Student: This bacterial plasmid stabilization protein offers a site where basic and acidic side chains lie among hydrophobic ones. How can an antibody cover the oily parts without leaving the charges stranded?

The target: MKLLVDPEALVEARNAAFYEDSQPGLGKAFLASVEVATEEIVRHPLMWRRIKGRFRRYLIPRFPYGLIYAIHENTIYVAAVMHLKRKPGYWIARTRRSLS

The starting antibody Fv: VH: EVQLVESGGGLVQPGGSLRLSCAASGLTVSDYFMRWVRQAPGKGLEWVSLINSRGYIYYADSVKGRFIISRHNSKNILYLQMNSLRAEDTAVYFCARSDLLGGIDVWGQGTAVTVSA VL: DIQLTQSPSFLSASVGDRVTITCRASQGVDDALAWYQQKPGRAPKLLIYAADNLESGVPSRFSGSGSGTVFTLTISSLQPEDFATYYCQQSLSIPSTFGQGTKLEIK

A model of the two together, with the target as the first chain:
Amino acid sequence: MKLLVDPEALVEARNAAFYEDSQPGLGKAFLASVEVATEEIVRHPLMWRRIKGRFRRYLIPRFPYGLIYAIHENTIYVAAVMHLKRKPGYWIARTRRSLS
Amino acid sequence: EVQLVESGGGLVQPGGSLRLSCAASGLTVSDYFMRWVRQAPGKGLEWVSLINSRGYIYYADSVKGRFIISRHNSKNILYLQMNSLRAEDTAVYFCARSDLLGGIDVWGQGTAVTVSA
Amino acid sequence: DIQLTQSPSFLSASVGDRVTITCRASQGVDDALAWYQQKPGRAPKLLIYAADNLESGVPSRFSGSGSGTVFTLTISSLQPEDFATYYCQQSLSIPSTFGQGTKLEIK
């Protein structure tokens, strides 16, 4: 399967890393954990539980964030890097737009 | 507004070749999951081929090695090159798009392909 | 490949009736299930996407439900223009298979 990351999910990852980097090294550790998470999702796309419709959540270890993703026609779409205190579903609007 | 128009269908003998074209207006073909779906006379819908927004290409097993999907981004045209045609390829061929997680919301009118001796 | 089996294959009903068509997948497809209406000689028209979302411009008498392996399309009060063949389609994995269709006849 091939990975596609929503531009706003990339922004969320950068913002989370910047916030975590207020403690030395945590921003880099967070981004490394996001990379591991995407590799795990690509290897085992159906392993994590659905949280809303077709969307699944990979909980990032030791950080209060999850990767929100879905599977569509052999594509893994990462819709969000979501802080766990946010209400699920805000990313659904992202699926209704052009990818360019 | 948003429109897909197929052309290039016709009568062809078994073993022959045909190229279908799909001209798009009101959308950019490289932004969407673009596909061909066919329907044999009196039969259901059959998925044939997909080119996704990242340029990855997939085929149904029944057409692998014989059909080639492609797109010309500056002309905004989707193509289906059909080679080594067989009688079972006789169908109306639809060009269609979907967004990322939606259904197939835009369909062309279809172009008829008949493969017979 | 994920097979989709629709039931019934043929249905006859009167104007005003409530109609339910079922689509069963051979494997789980999350909510990646769409419903289409097709009239003779025309391209299919999207009715429902992501199991239960009504496409813009589709009458509210159409609704979808289900997740995983079993899905339904419901028409709450049949109208004369609803005579057509209905297809489900899964879009979780390639090939994005269609059901065999359900032909709906209106009395």

Tutor: Every structure here is a prediction, and computation, not measurement, decides whether a change strengthens binding, weakens it or leaves it alone. Numbering is sequential along each chain. Antibody residues carry VH or VL, and all others are the target's. Each variant is compared with the baseline, the best design so far.

Student: What does VH F33→M do? The phenylalanine, in CDR-H1, rests against H72.

Tutor: It ranks lower. No reliable pose emerges, so the reason is uncertain; methionine may fit this space poorly.

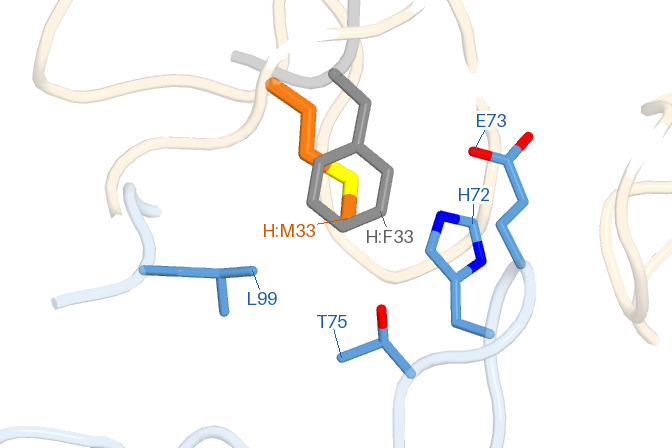
VH F33→M near H72, E73, T75 and L99, with the old side chain gray, the new one orange and the target's residues blue. In every panel, a dashed line is a polar contact in that particular model; the text follows the consensus of the predictions, so the two can differ.

Student: In CDR-H3, VH L101 touches R54, F55, H72 and T95, and its backbone hydrogen-bonds to R54. What about VH L101→F?

Tutor: The ranking holds steady. The ring keeps R54, F55 and T95 and reaches Y77, but loses H72 and the hydrogen bond. One hydrophobic fit apparently substitutes for another.

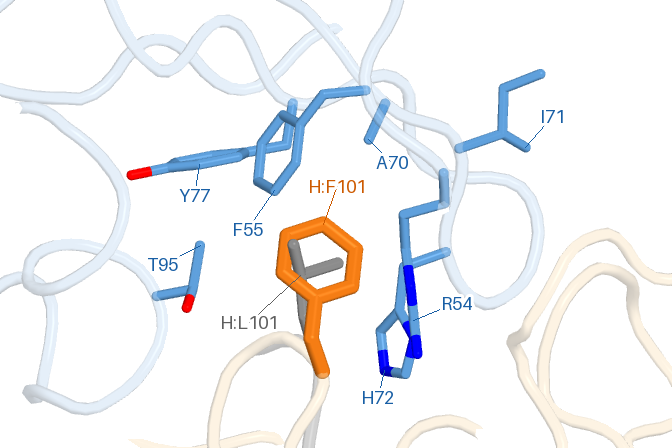
VH L101→F among R54, F55, H72, Y77 and T95.

Student: And VL A50→W, where the CDR-L2 alanine only grazes R54?

Tutor: That comes out about level. Tryptophan lies against R54, while VL S91 loses its hydrogen bond to H72 and its packing on E73. Gain and loss may cancel.

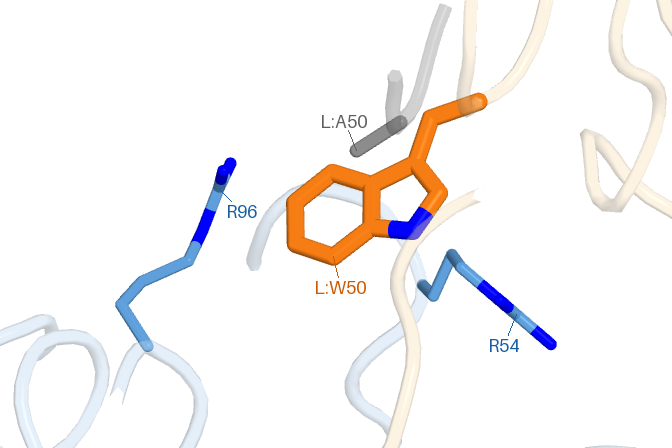
VL A50→W beside R54 and R96.

Student: Suppose VH L100→D and VH L101→N come together. VH L100 contacts Y77 and L99, with a backbone hydrogen bond to H72, and its neighbor covers the F55 patch.

Tutor: The pair ranks lower, with no dependable pose. Burying polar groups against hydrophobic surface is probably costly, though the substitutions cannot be judged separately.

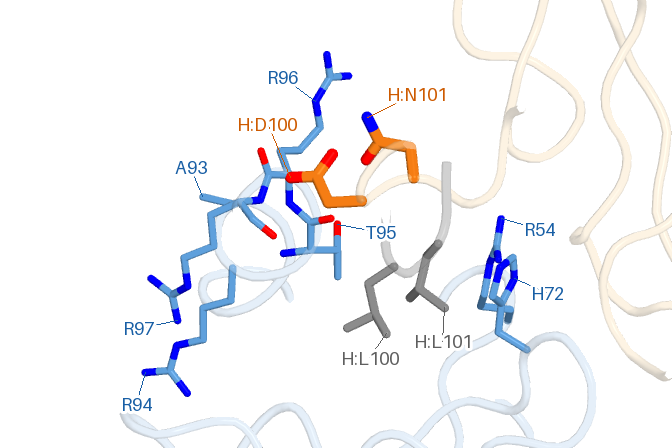
VH L100→D and VH L101→N near R54, H72 and T95, with the variant laid onto the earlier pose.

Student: VH N52, in CDR-H2, scarcely reaches T75. How does VH N52→F fare?

Tutor: It ranks lower, and its placement is uncertain. A position with little contact may still lack room for a ring.

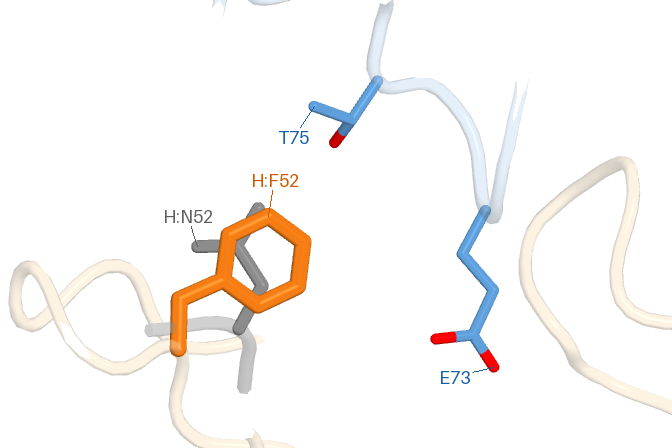
VH N52→F near E73 and T75.

Student: VL D30, in CDR-L1, forms salt bridges with R50 and R56 and packs against R50 and R54. What happens with VL D30→H?

Tutor: The design ranks lower. There is no trustworthy pose, but a mostly neutral histidine would be a poor replacement for a carboxylate among arginines.

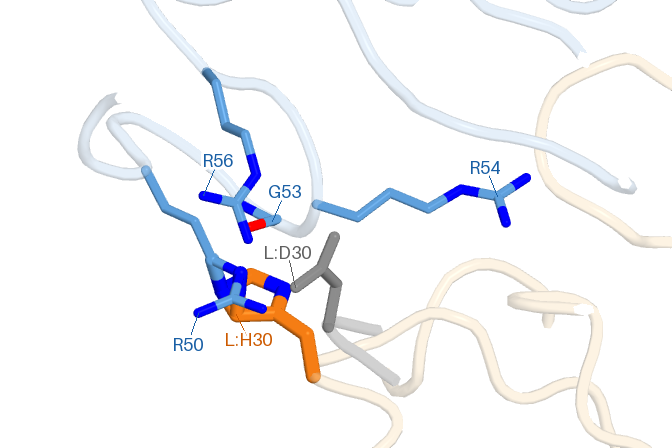
VL D30→H facing R50, G53, R54 and R56.

Student: Take VL A32→Q with VL L92→N. The alanine brushes R54; the CDR-L3 leucine sits on I71 and bonds backbone to backbone with E73.

Tutor: Together they rank lower, without a settled pose. Glutamine may crowd the interface, or asparagine may cover I71 poorly.

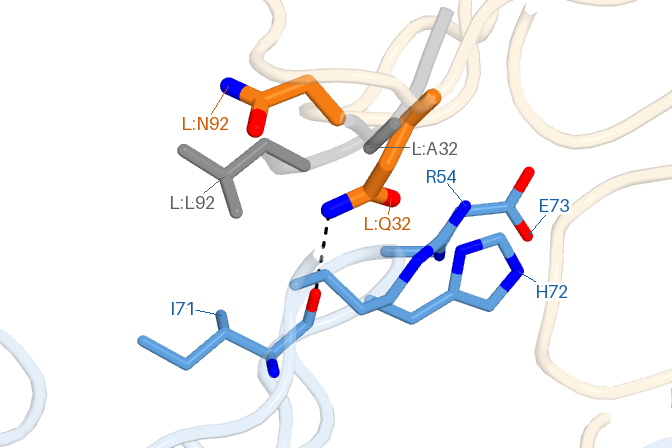
VL A32→Q and VL L92→N near R54, I71, H72 and E73.

Student: What about VH F33→G with VL A50→S, changing the ring on H72 and the alanine near R54?

Tutor: This variant ranks higher, and both substitutions enter the baseline. The glycine backbone hydrogen-bonds to S100, the serine packs against R54, and the VH D31 backbone bonds to S98. VL D31 switches its salt bridge from R54 to R50. Removing the ring may make room for the target's C-terminal tail, which methionine would not, but neither substitution can take sole credit.

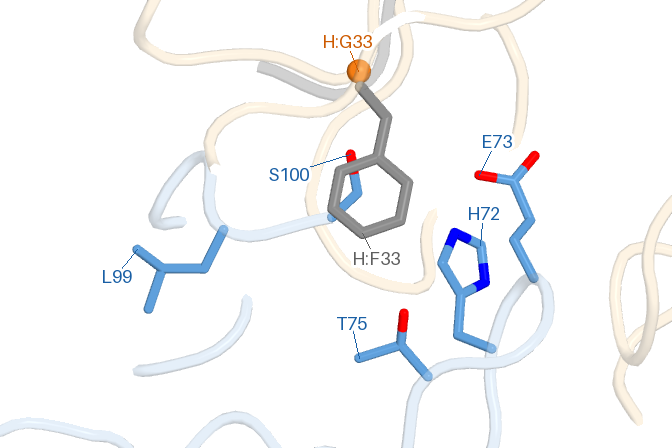
VH F33→G near H72, E73, T75, L99 and S100.

Student: Consider VH Y32→W with VL I94→Y. The tyrosine leans on S98, and the isoleucine contacts E73 and N74, bonding to N74 through its backbone.

Tutor: They rank far lower, and no convincing pose is found. Both add bulk at existing contacts, so either could cause crowding.

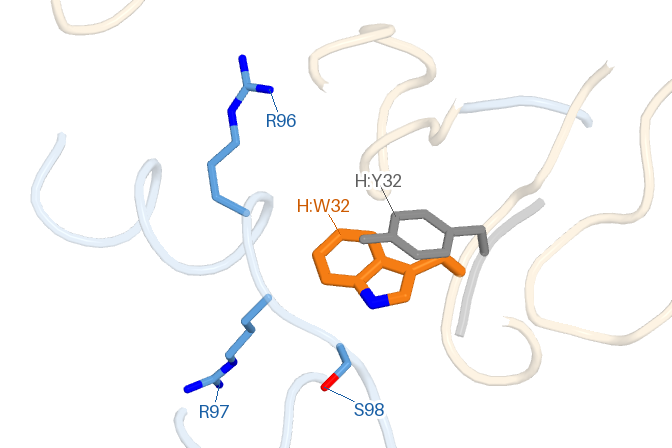
VH Y32→W beside R96, R97 and S98.

Student: VH S53 lies just within reach of S98, L99 and S100. What does VH S53→W do?

Tutor: The ranking barely moves. Tryptophan packs against L4, Y77 and L99, and VH Y32 gains a hydrogen bond to S98 as VH D31 loses its own. The rearrangement seems to yield no net benefit, so the serine stays.

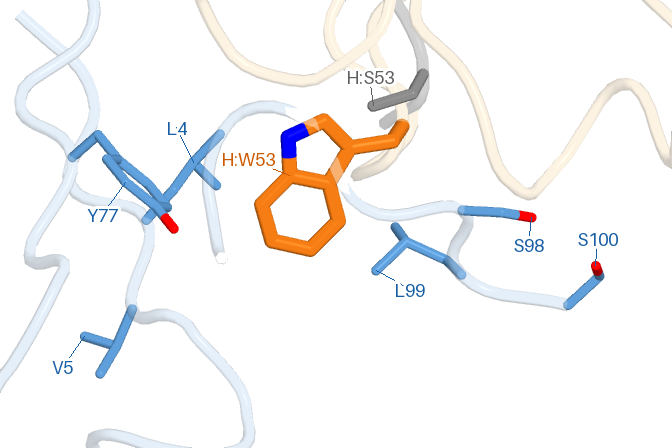
VH S53→W near L4, Y77, S98, L99 and S100.

Student: And VH S98→L, in CDR-H3? That serine makes only glancing contact with the target's S100.

Tutor: It ranks lower. Leucine reaches H72, but VH D31 and VH Y32 let go of the target's S98, and VH L100 loses T95. The larger side chain may displace the tail.

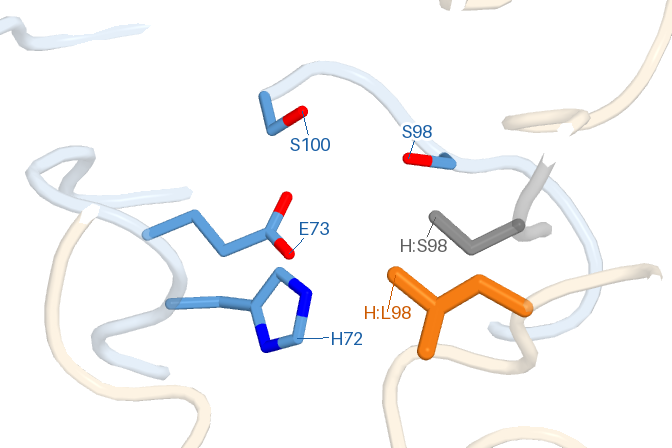
VH S98→L near the target's H72, E73, S98 and S100.

Student: VH R35 makes a salt bridge with E73. How does VH R35→Q compare?

Tutor: It ranks far lower, leaving no credible pose. Glutamine is shorter and uncharged, so E73 probably sits in the interface without a countercharge.

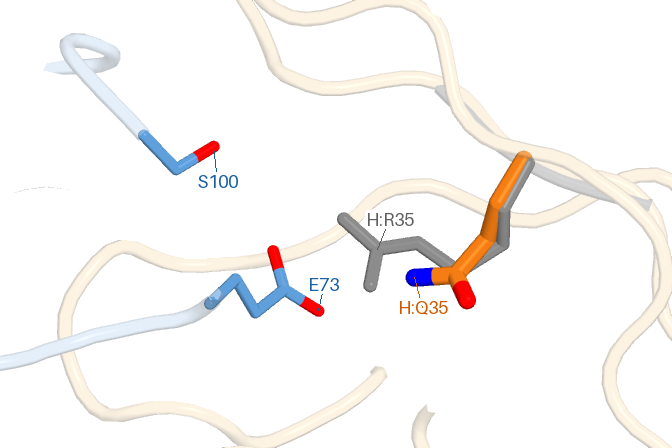
VH R35→Q near E73 and S100, with the variant laid onto the earlier pose.

Student: What of VH L101→H with VL L92→I? VH L101 now touches A70 as well as R54, F55, H72 and T95. VL L92 sits on I71, with backbone bonds to E73 and N74.

Tutor: The combination ranks lower. Isoleucine preserves the leucine's contacts, whereas histidine leaves the F55 patch, touching the target's I92 and hydrogen-bonding to T95. The VH D31 and VH Y32 contacts with S98 also go. That makes histidine the likelier cause, though it is not tested alone.

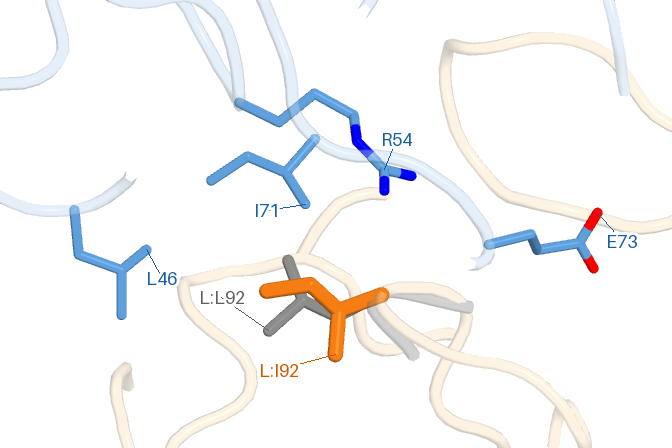
VL L92→I near L46, R54, I71 and E73.

Student: Then VH L50→H with VH L100→Y? VH L50 lies against E73. VH L100 now touches Y77, T95, L99 and S100, and bonds to the R97 backbone.

Tutor: This pair ranks lower. Histidine gains a hydrogen bond to E73, but tyrosine settles on F55, T95 and R96, away from Y77 and L99. Contacts with S98 are lost too. The shifted packing may outweigh the new bond, although either substitution could be responsible.

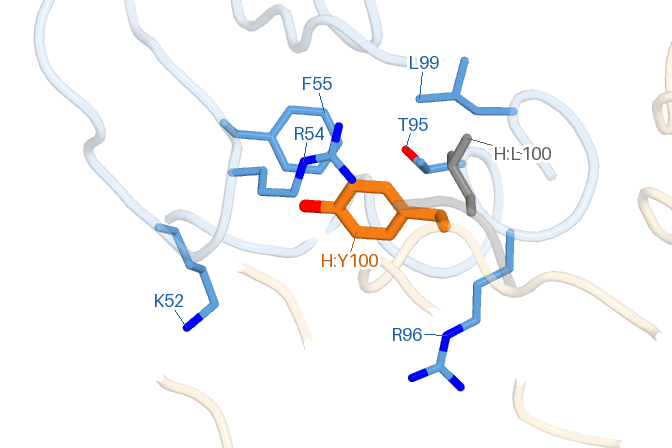
VH L100→Y near R54, F55, T95, R96 and L99, with the old binder laid onto the new pose.

Student: What if VL S50→P accompanies VL L92→S? The serine contacts R54, and the leucine covers I71 beside those backbone bonds.

Tutor: The result ranks far lower, with no clear pose. Proline could distort CDR-L2, and serine could leave I71 uncovered; their effects are inseparable here.

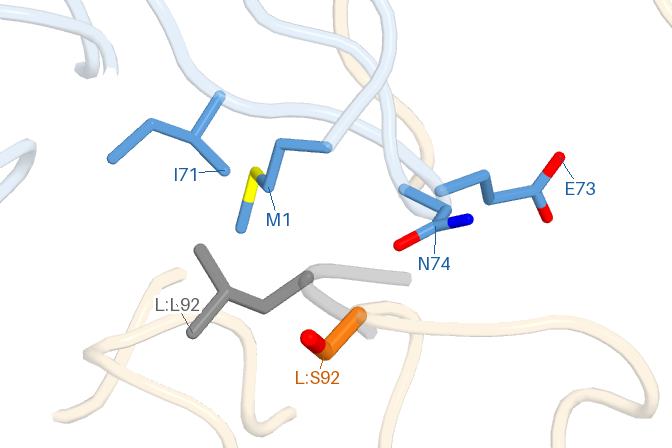
VL L92→S near M1, I71, E73 and N74.

Student: VL E55, in CDR-L2, has no lasting contact with the target. What does VL E55→Q do?

Tutor: It ranks higher and joins the baseline. Glutamine makes no lasting contact either, so the contacts do not explain the gain.

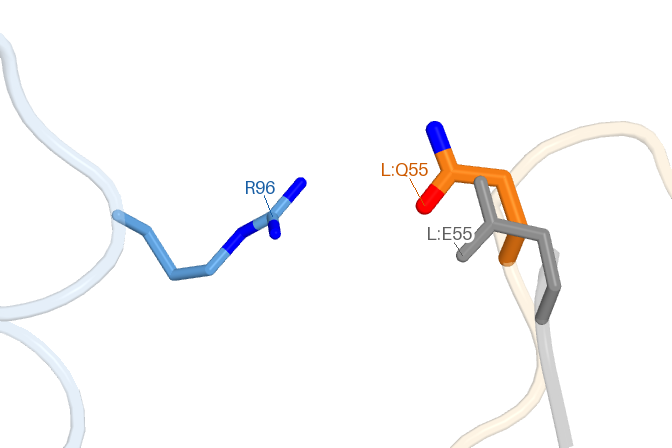
VL E55→Q with the target's R96.

Student: How about VL D30→A? The aspartate still touches R50 and pairs with R50 and R56.

Tutor: That ranks far lower. Alanine only skims L46 and R56, both salt bridges vanish, and VL S67 loses a hydrogen bond to R50. Since the small alanine and the larger histidine both rank lower, the negative charge is probably what matters.

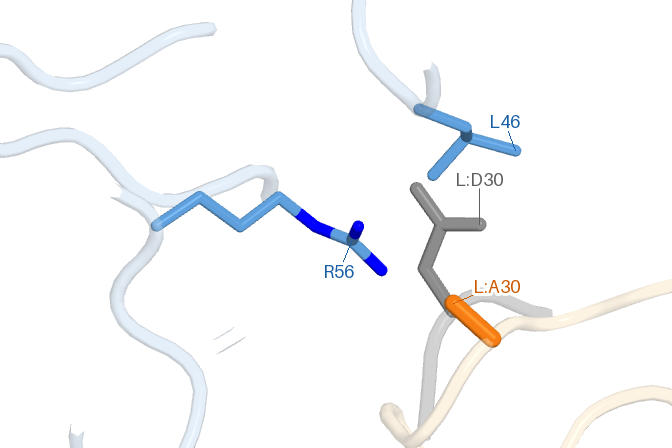
VL D30→A near L46 and R56, with the old binder laid onto the new pose.

Student: VH Y56, in CDR-H2, rests on K2. What follows from VH Y56→D?

Tutor: The variant ranks higher and becomes the baseline. Aspartate keeps touching K2 and adds a salt bridge. VH S53 and VH R54 gain hydrogen bonds to the S100 backbone, and VH R54 also bonds to T75, while VL L92 loses its bond to N74. Pairing the lysine's charge plausibly does more than resting a ring on it.

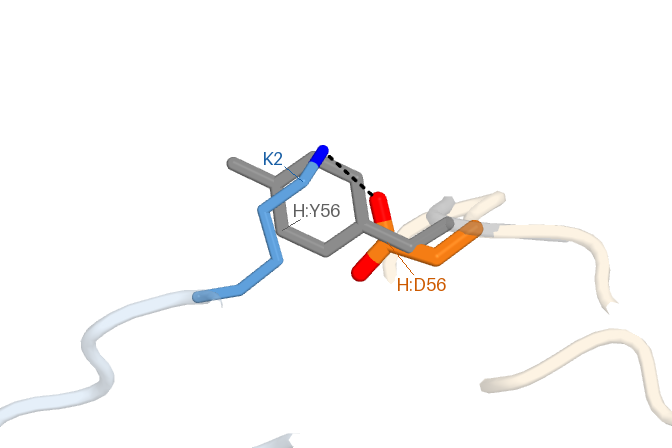
VH Y56→D beside K2.

Student: Which design is best overall?

Tutor: The one carrying VH F33→G, VH Y56→D, VL A50→S and VL E55→Q. It ranks far higher than the start in predicted binding, and its modelled interface is moderately confident.

Its sequence: VH: EVQLVESGGGLVQPGGSLRLSCAASGLTVSDYGMRWVRQAPGKGLEWVSLINSRGDIYYADSVKGRFIISRHNSKNILYLQMNSLRAEDTAVYFCARSDLLGGIDVWGQGTAVTVSA VL: DIQLTQSPSFLSASVGDRVTITCRASQGVDDALAWYQQKPGRAPKLLIYSADNLQSGVPSRFSGSGSGTVFTLTISSLQPEDFATYYCQQSLSIPSTFGQGTKLEIK

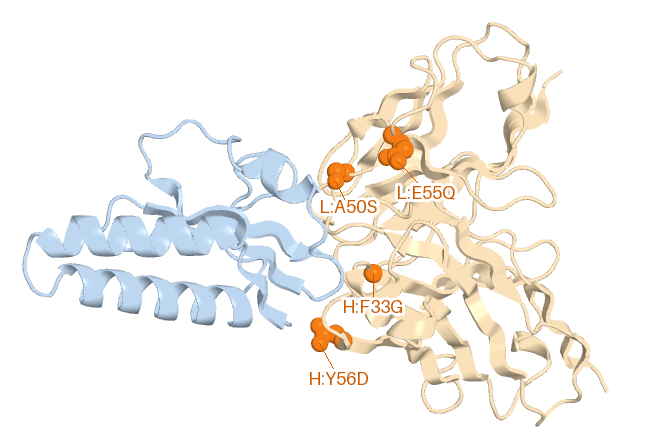
The whole final complex, with the target pale blue, the binder pale orange and side chains that differ from the start as orange spheres.

Student: So what does this target want from a binder?

Tutor: The predictions favor matched charges: aspartate at VL 30 for R50 and R56, arginine at VH 35 for E73, and aspartate at VH 56 for K2. They also favor hydrophobic cover, with leucine at VH 100 for Y77 and L99, and leucine or phenylalanine at VH 101 for the F55 patch. VL L92 covers I71, while the CDR-L3 backbone holds E73 and N74. Those preferences at VH 100 and VL 92 rest on paired substitutions.

Small residues at VH 33 and VH 98 seem to leave room for the tail ending in S100. Serine at VL 50, introduced alongside the glycine, suits R54, and glutamine is preferred at VL 55 for reasons that remain unclear. Avoid removing the paired charges, putting polar side chains on the hydrophobic patches, or adding bulk simply to gain contact, which is at best neutral in these predictions.